# Binder mutations at a helical surface of an AbiEii/AbiGii family nucleotidyl transferase

The binder covered a largely helical surface of its target, a bacterial nucleotidyl transferase of the AbiEii/AbiGii toxin family. Nonpolar patches there lay among charged side chains, many of them arginines and lysines. All structures and changes in binding described here came from computation, not experiment.

Target sequence: MQGLTKDTAKIFRAISLLSCLKGYILIGGSALSLQINKRKSEDLDFCVWTKKLKKEKPAVDWPAIEKELETAGSIESRDIPGFDQVNFVVGGVRITFVAKVENLSPVKTPVSILNNIYAAEICAIGAMKIELILRRSEFRDYYDIYSILKEGVALNDLVSGAVKYSNHRLKTRDALAFLSNGSNFRPDKGFSLLEPAYDIDHKGIEEYIKTLIKKEYI

Starting binder: MLTLEELRKLMPKIIKKMRKRYLRNDDDDDYFGDDDDDDDFDDDDDDLSAVLKLILMIDRAEKKQKKK

Folding the sequences together gives this model.
Amino acid sequence: MQGLTKDTAKIFRAISLLSCLKGYILIGGSALSLQINKRKSEDLDFCVWTKKLKKEKPAVDWPAIEKELETAGSIESRDIPGFDQVNFVVGGVRITFVAKVENLSPVKTPVSILNNIYAAEICAIGAMKIELILRRSEFRDYYDIYSILKEGVALNDLVSGAVKYSNHRLKTRDALAFLSNGSNFRPDKGFSLLEPAYDIDHKGIEEYIKTLIKKEYI
Amino acid sequence: MLTLEELRKLMPKIIKKMRKRYLRNDDDDDYFGDDDDDDDFDDDDDDLSAVLKLILMIDRAEKKQKKK
């Protein structure tokens, strides 16, 4: 499976057949790499957006998920940080299920990947990653944003999506200031193991983003 | 007129404050601060213009320095 590391590719088809995935959307690096393959990705992150109308808290039915995951591989660990999230390790692969409230979902038209696995479209992934880089300074997220922009998605569309996804807590000025400062996103030593298609560092990505800022905001 | 050194000091300070505020608000509901002086005009447009100018000024100055 292009875009996935070896361990993840080994279990991906078995995971894709699980009925517990219905309603969940694959997000994050693996959702991106399966669509544009600009680096390998390891983790499987699944998200469900639940309707607010029922007044119930979003929650993950981890016992039902665990039962089905056992058919796809050996569960090496399970961690339940809250009612709305469960983290598993299956066959050396981190697999996360998270529930969120529907009104802020950036996903409009999920992309069919395999069997029961649907992924967020790449502009939705980009919007979520712009919000994510405010929480953690990881080069792979900066590289992923660059990869999405290189596919021709407009920077202003990604930033507007991130602003909306953050419920307007993120401001456009702040996103642009942060994205234009590549020194926060220095590559780490492990990134080369993800077989990146672009040979670019944080300074090159910064220069590309500044070019887009000049084009789209000035 | 700000120098390149002064411009280089401003952007990281802005970014650090912005990130700190964002992370605090994500977790903290004790927040009705003092409001306030943004009741008249959407200050996002003015602040965005200032940040854009700062980004461009730093970029232009850095490219000049590299060509020397």

The 68-residue minibinder used two helices joined by an acidic loop. Helix 1 lay across target residues L134, R135, R169, D174 and F178, while helix 2 ran from R173 toward K210 and K214. Residues numbered above 100 always belong to the target, and all others to the binder. Each variant was compared with the parent sequence, the best design up to that point.

## 1. Y22H/D26V

Y22H/D26V ranked about level with the parent sequence. In helix 1, Y22 had hydrogen-bonded to E131 and R169 and rested against L134 and L170, whereas histidine kept only the L134 contact. Valine gave up the salt bridges from D26 to R135 and R169. New packing by M18 and N25 may have compensated. Neither mutation was kept.

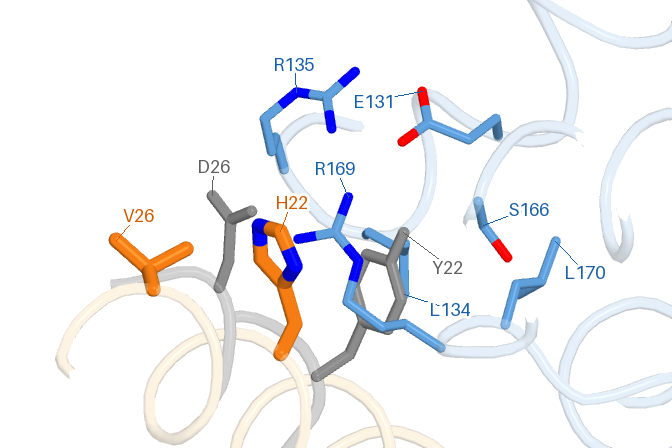
Y22H/D26V near target E131, L134, R135 and R169, with old side chains gray, new ones orange and target residues blue. In every panel, a dashed line is a polar contact in that particular model; only those that persist from model to model count as bonds in the text.

## 2. E62K

E62K was predicted to weaken binding greatly. E62, in helix 2, had formed a salt bridge with K210, although it also lay near the acidic E206. The variant had no reliable bound model and was discarded. Replacing attraction to K210 with repulsion was a plausible cause.

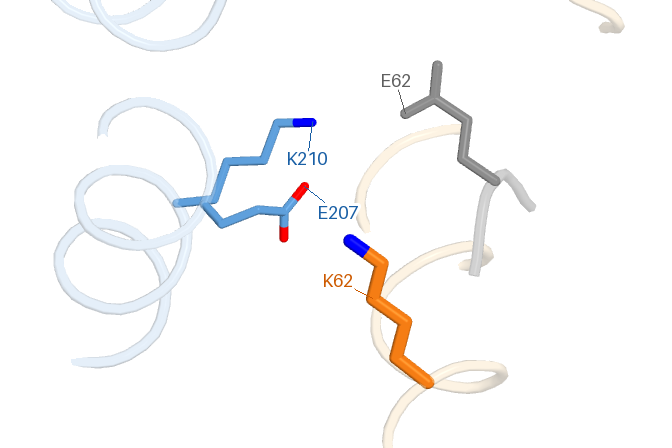
E62K overlaid on the parent pose, beside target E207 and K210.

## 3. Y22W/I55Y

Y22W/I55Y ranked far worse and was set aside. Y22 had sat against L134 and L170, and I55 of helix 2 against L176 and S180. Either larger replacement might have crowded its site, but without a dependable pose their effects could not be told apart.

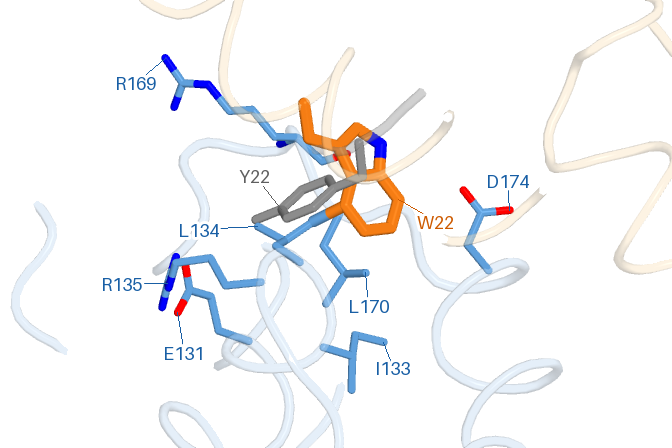
Y22W among target E131, L134, R169 and L170.

## 4. L48Y

L48Y was expected to enhance affinity. Leucine in helix 2 had touched T172 and R173; tyrosine kept both and also reached Y217, while M18 gained contact with R173. The broad aromatic ring probably covered this patch, including the nonpolar stem of the arginine, more fully. The variant became the parent sequence.

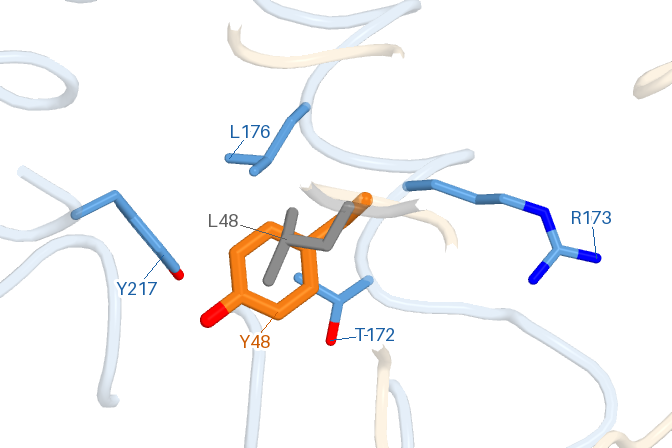
L48Y beside target T172, R173, L176 and Y217.

## 5. D26G/E62Q

D26G/E62Q was expected to reduce affinity sharply. It removed the charges that had paired D26 with R135 and E62 with K210, and glycine may also have loosened helix 1. No trustworthy pose emerged to separate these possibilities, and the parent sequence stood.

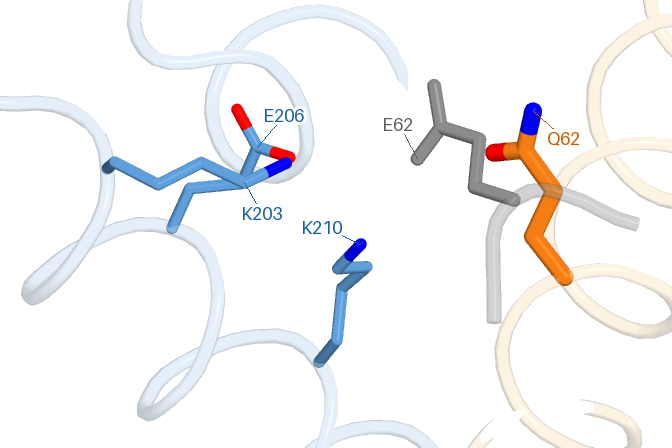
E62Q overlaid on the parent pose, near target K203, E206 and K210.

## 6. Y22D/L23Q

Y22D/L23Q ranked much worse and was dropped. These helix 1 neighbors had together covered L134, R135, R169 and L170. The variant could not be placed with confidence. Its polar replacements presumably offered less nonpolar surface, and aspartate may have been repelled by E131.

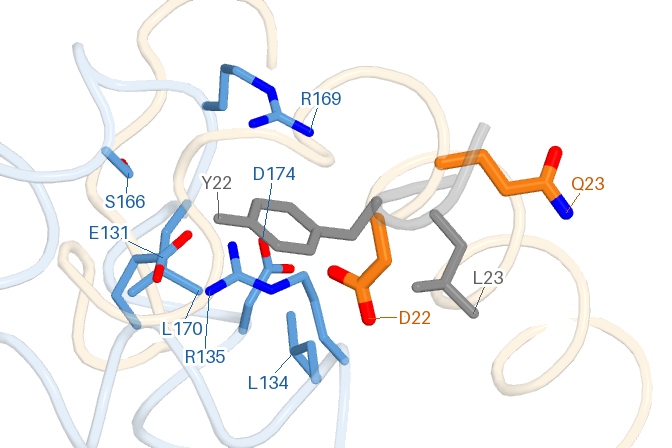
Y22D/L23Q overlaid on the parent pose, near target E131, L134, R135 and L170.

## 7. P12Q/D27E

P12Q/D27E was predicted to strengthen binding. P12 in helix 1 had made no lasting contact, whereas glutamine hydrogen-bonded to N184. Loop position 27 stayed off the target with either acid. I15 gained contact with N181, while M18 and V51 lost A177 and Y48 lost Y217. Removing proline may have steadied the helix, but neither mutation was tested alone. Both entered the parent sequence.

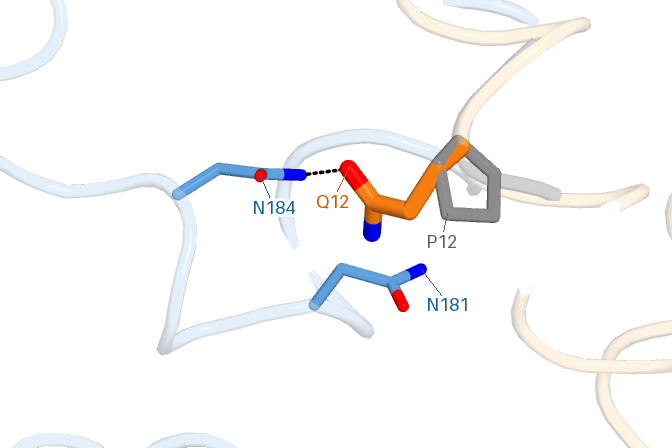
P12Q beside target N181 and N184.

## 8. D26E

D26E left predicted binding essentially unchanged. Aspartate had formed salt bridges with both R135 and R169; the longer glutamate kept the first and lay against R169 instead. Either acid appeared to suit this basic patch, and D26 was retained.

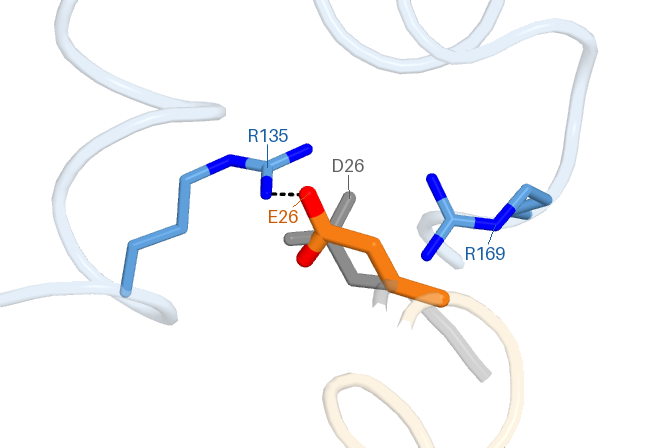
D26E with target R135 and R169.

## 9. Y48F

Y48F ranked about the same as the parent sequence. Phenylalanine preserved the contacts with T172 and R173 and added L176. This suggested that the ring, rather than the hydroxyl, accounted for the advantage over leucine. Y48 stayed.

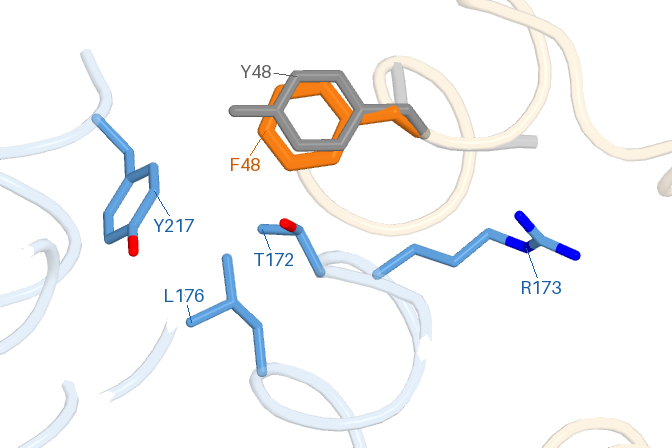
Y48F near target T172, R173, L176 and Y217.

## 10. Y22F/Y48F

Y22F/Y48F produced no clear change in expected affinity and was not adopted. F22 lost the hydrogen bonds to E131 and R169, but still lay against E131, L134, R169 and L170, and also met R135. F48 behaved as before. Since Y48F alone had been neutral, the hydroxyl at position 22 also seemed dispensable.

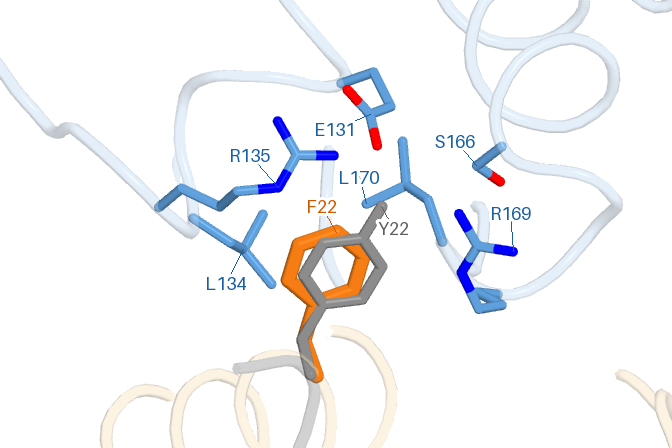
Y22F among target E131, L134, R135, R169 and L170.

## 11. Y22Q/V51E

Y22Q/V51E was predicted to weaken binding severely and was rejected. Glutamine retained only the L134 contact of Y22. In helix 2, E51 touched R173 as valine had, without forming a salt bridge. R19 lost its hydrogen bond to S137, and packing shifted along helix 1. Histidine had shed the same contacts at position 22 without a penalty, so the cost may have come from losing the ring, from placing a charge at position 51, or from both.

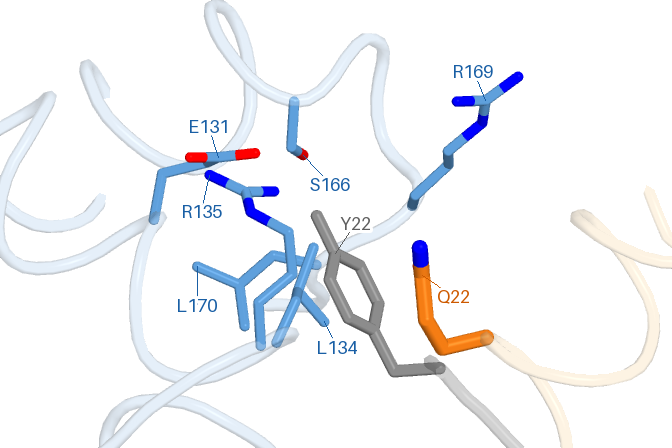
Y22Q near target E131, L134, R169 and L170.

## 12. N25Q

N25Q made little difference to the ranking. Asparagine in helix 1 had only grazed R169, and the longer glutamine settled against it. The backbone hydrogen bond between Y22 and R169 disappeared, perhaps offsetting that gain. N25 was kept.

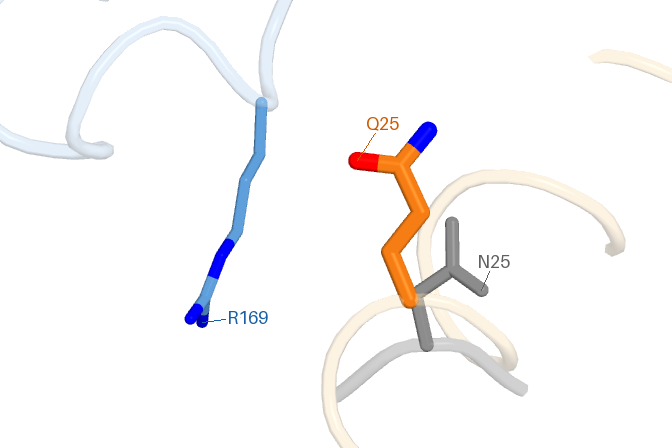
N25Q beside target R169.

## 13. M18F/D47L

M18F/D47L ranked better and became the parent sequence. F18 in helix 1 kept the methionine's contacts with R173 and D174 and added A177. In helix 2, L47 packed against R173, which aspartate had scarcely reached. M11 and V51 also gained A177, and Q12 hydrogen-bonded to S183. Fuller nonpolar coverage around R173 and A177 was a likely explanation, although the contribution of each mutation remained unknown.

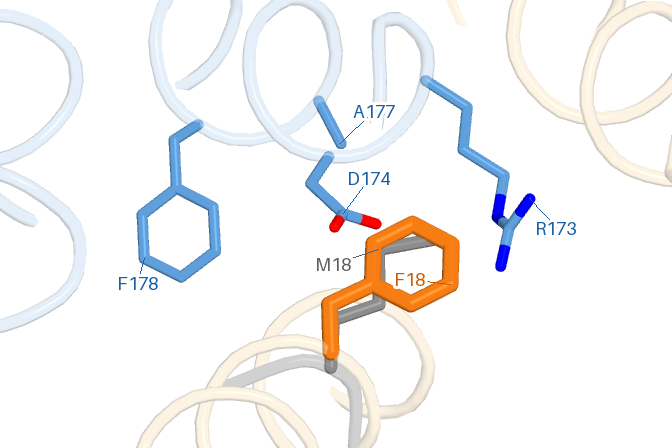
M18F beside target R173, D174, A177 and F178.

## 14. Q12T/Y48F

Q12T/Y48F was expected to leave affinity much as it was, and was not carried forward. The shorter threonine lost the hydrogen bonds that Q12 had made to N181 and S183. F48 kept T172 and R173, and L52 gained Y217. The glutamine's hydrogen bonds thus seemed nonessential, unless the new packing masked their loss.

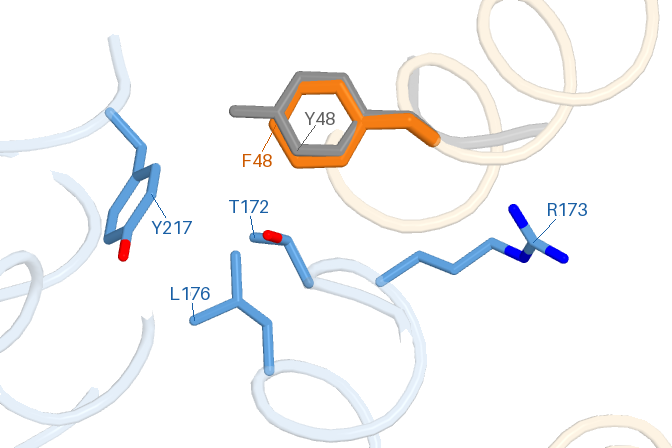
Y48F with target T172, R173, L176 and Y217.

## 15. F41L/E62N

F41L/E62N was expected to reduce affinity greatly and was discarded. Loop residue F41 had made no persistent target contact, whereas E62 had paired with K210. No convincing pose was obtained. Loss of that salt bridge was consistent with the other E62 variants, though an effect on the loop could not be excluded.

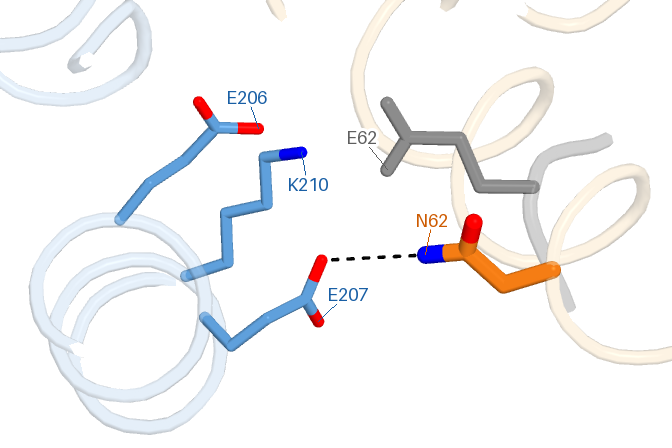
E62N near target E206, E207 and K210.

## 16. R21G/D26I

R21G/D26I ranked far below the parent sequence, which was retained. Glycine removed a salt bridge from helix 1 to D174, along with the charge near R173, and isoleucine removed the bridges to R135 and R169. The bound arrangement was uncertain. Because valine had been tolerated at position 26 alongside Y22H, R21G was the likelier cause, possibly also through helix destabilization.

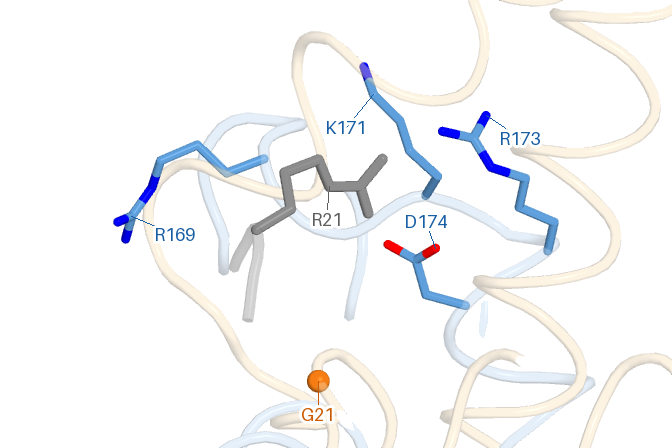
R21G overlaid on the parent pose, near target R169, K171, R173 and D174.

## The final design and what the target favored

The best design was variant 13, which carried P12Q/M18F/D27E/D47L/L48Y. It ranked far better than the starting binder, and its interface was modelled with confidence.

Final binder: MLTLEELRKLMQKIIKKFRKRYLRNDEDDDYFGDDDDDDDFDDDDDLYSAVLKLILMIDRAEKKQKKK

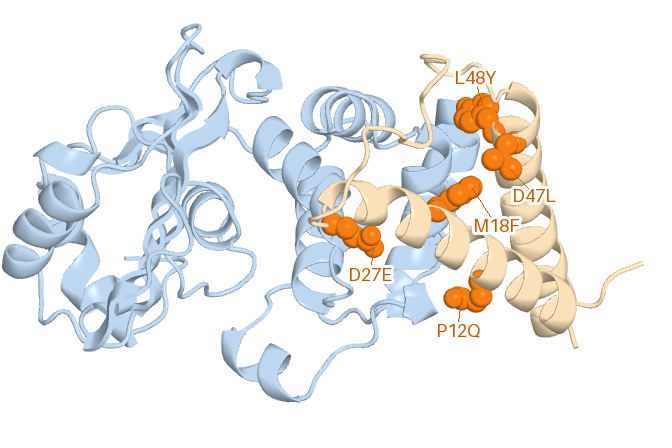
The final complex, with the target pale blue, the binder pale orange and side chains that differ from the start as orange spheres.

The predictions favored nonpolar coverage of target T172, R173 and A177, with either tyrosine or phenylalanine at binder position 48, the F18/L47 pair, and V51 nearby. Position 22 accepted tyrosine or phenylalanine against L134 and L170, as well as histidine in one double mutant. Glutamine and threonine both served at position 12. I15, R19, L56, D59 and K63 also made contacts but were never varied.

Among the charged residues, the predictions most clearly favored E62 opposite K210, since every variant replacing it ranked far worse. R21 opposite D174 had weaker support. Position 26 took either acid beside R135 and R169, but did not always need one.

The clearest mutation to avoid was E62K. Glycine in helix 1, tryptophan, aspartate or glutamine at position 22, and L23Q, V51E and I55Y were also disfavored, although each was seen only alongside a second mutation.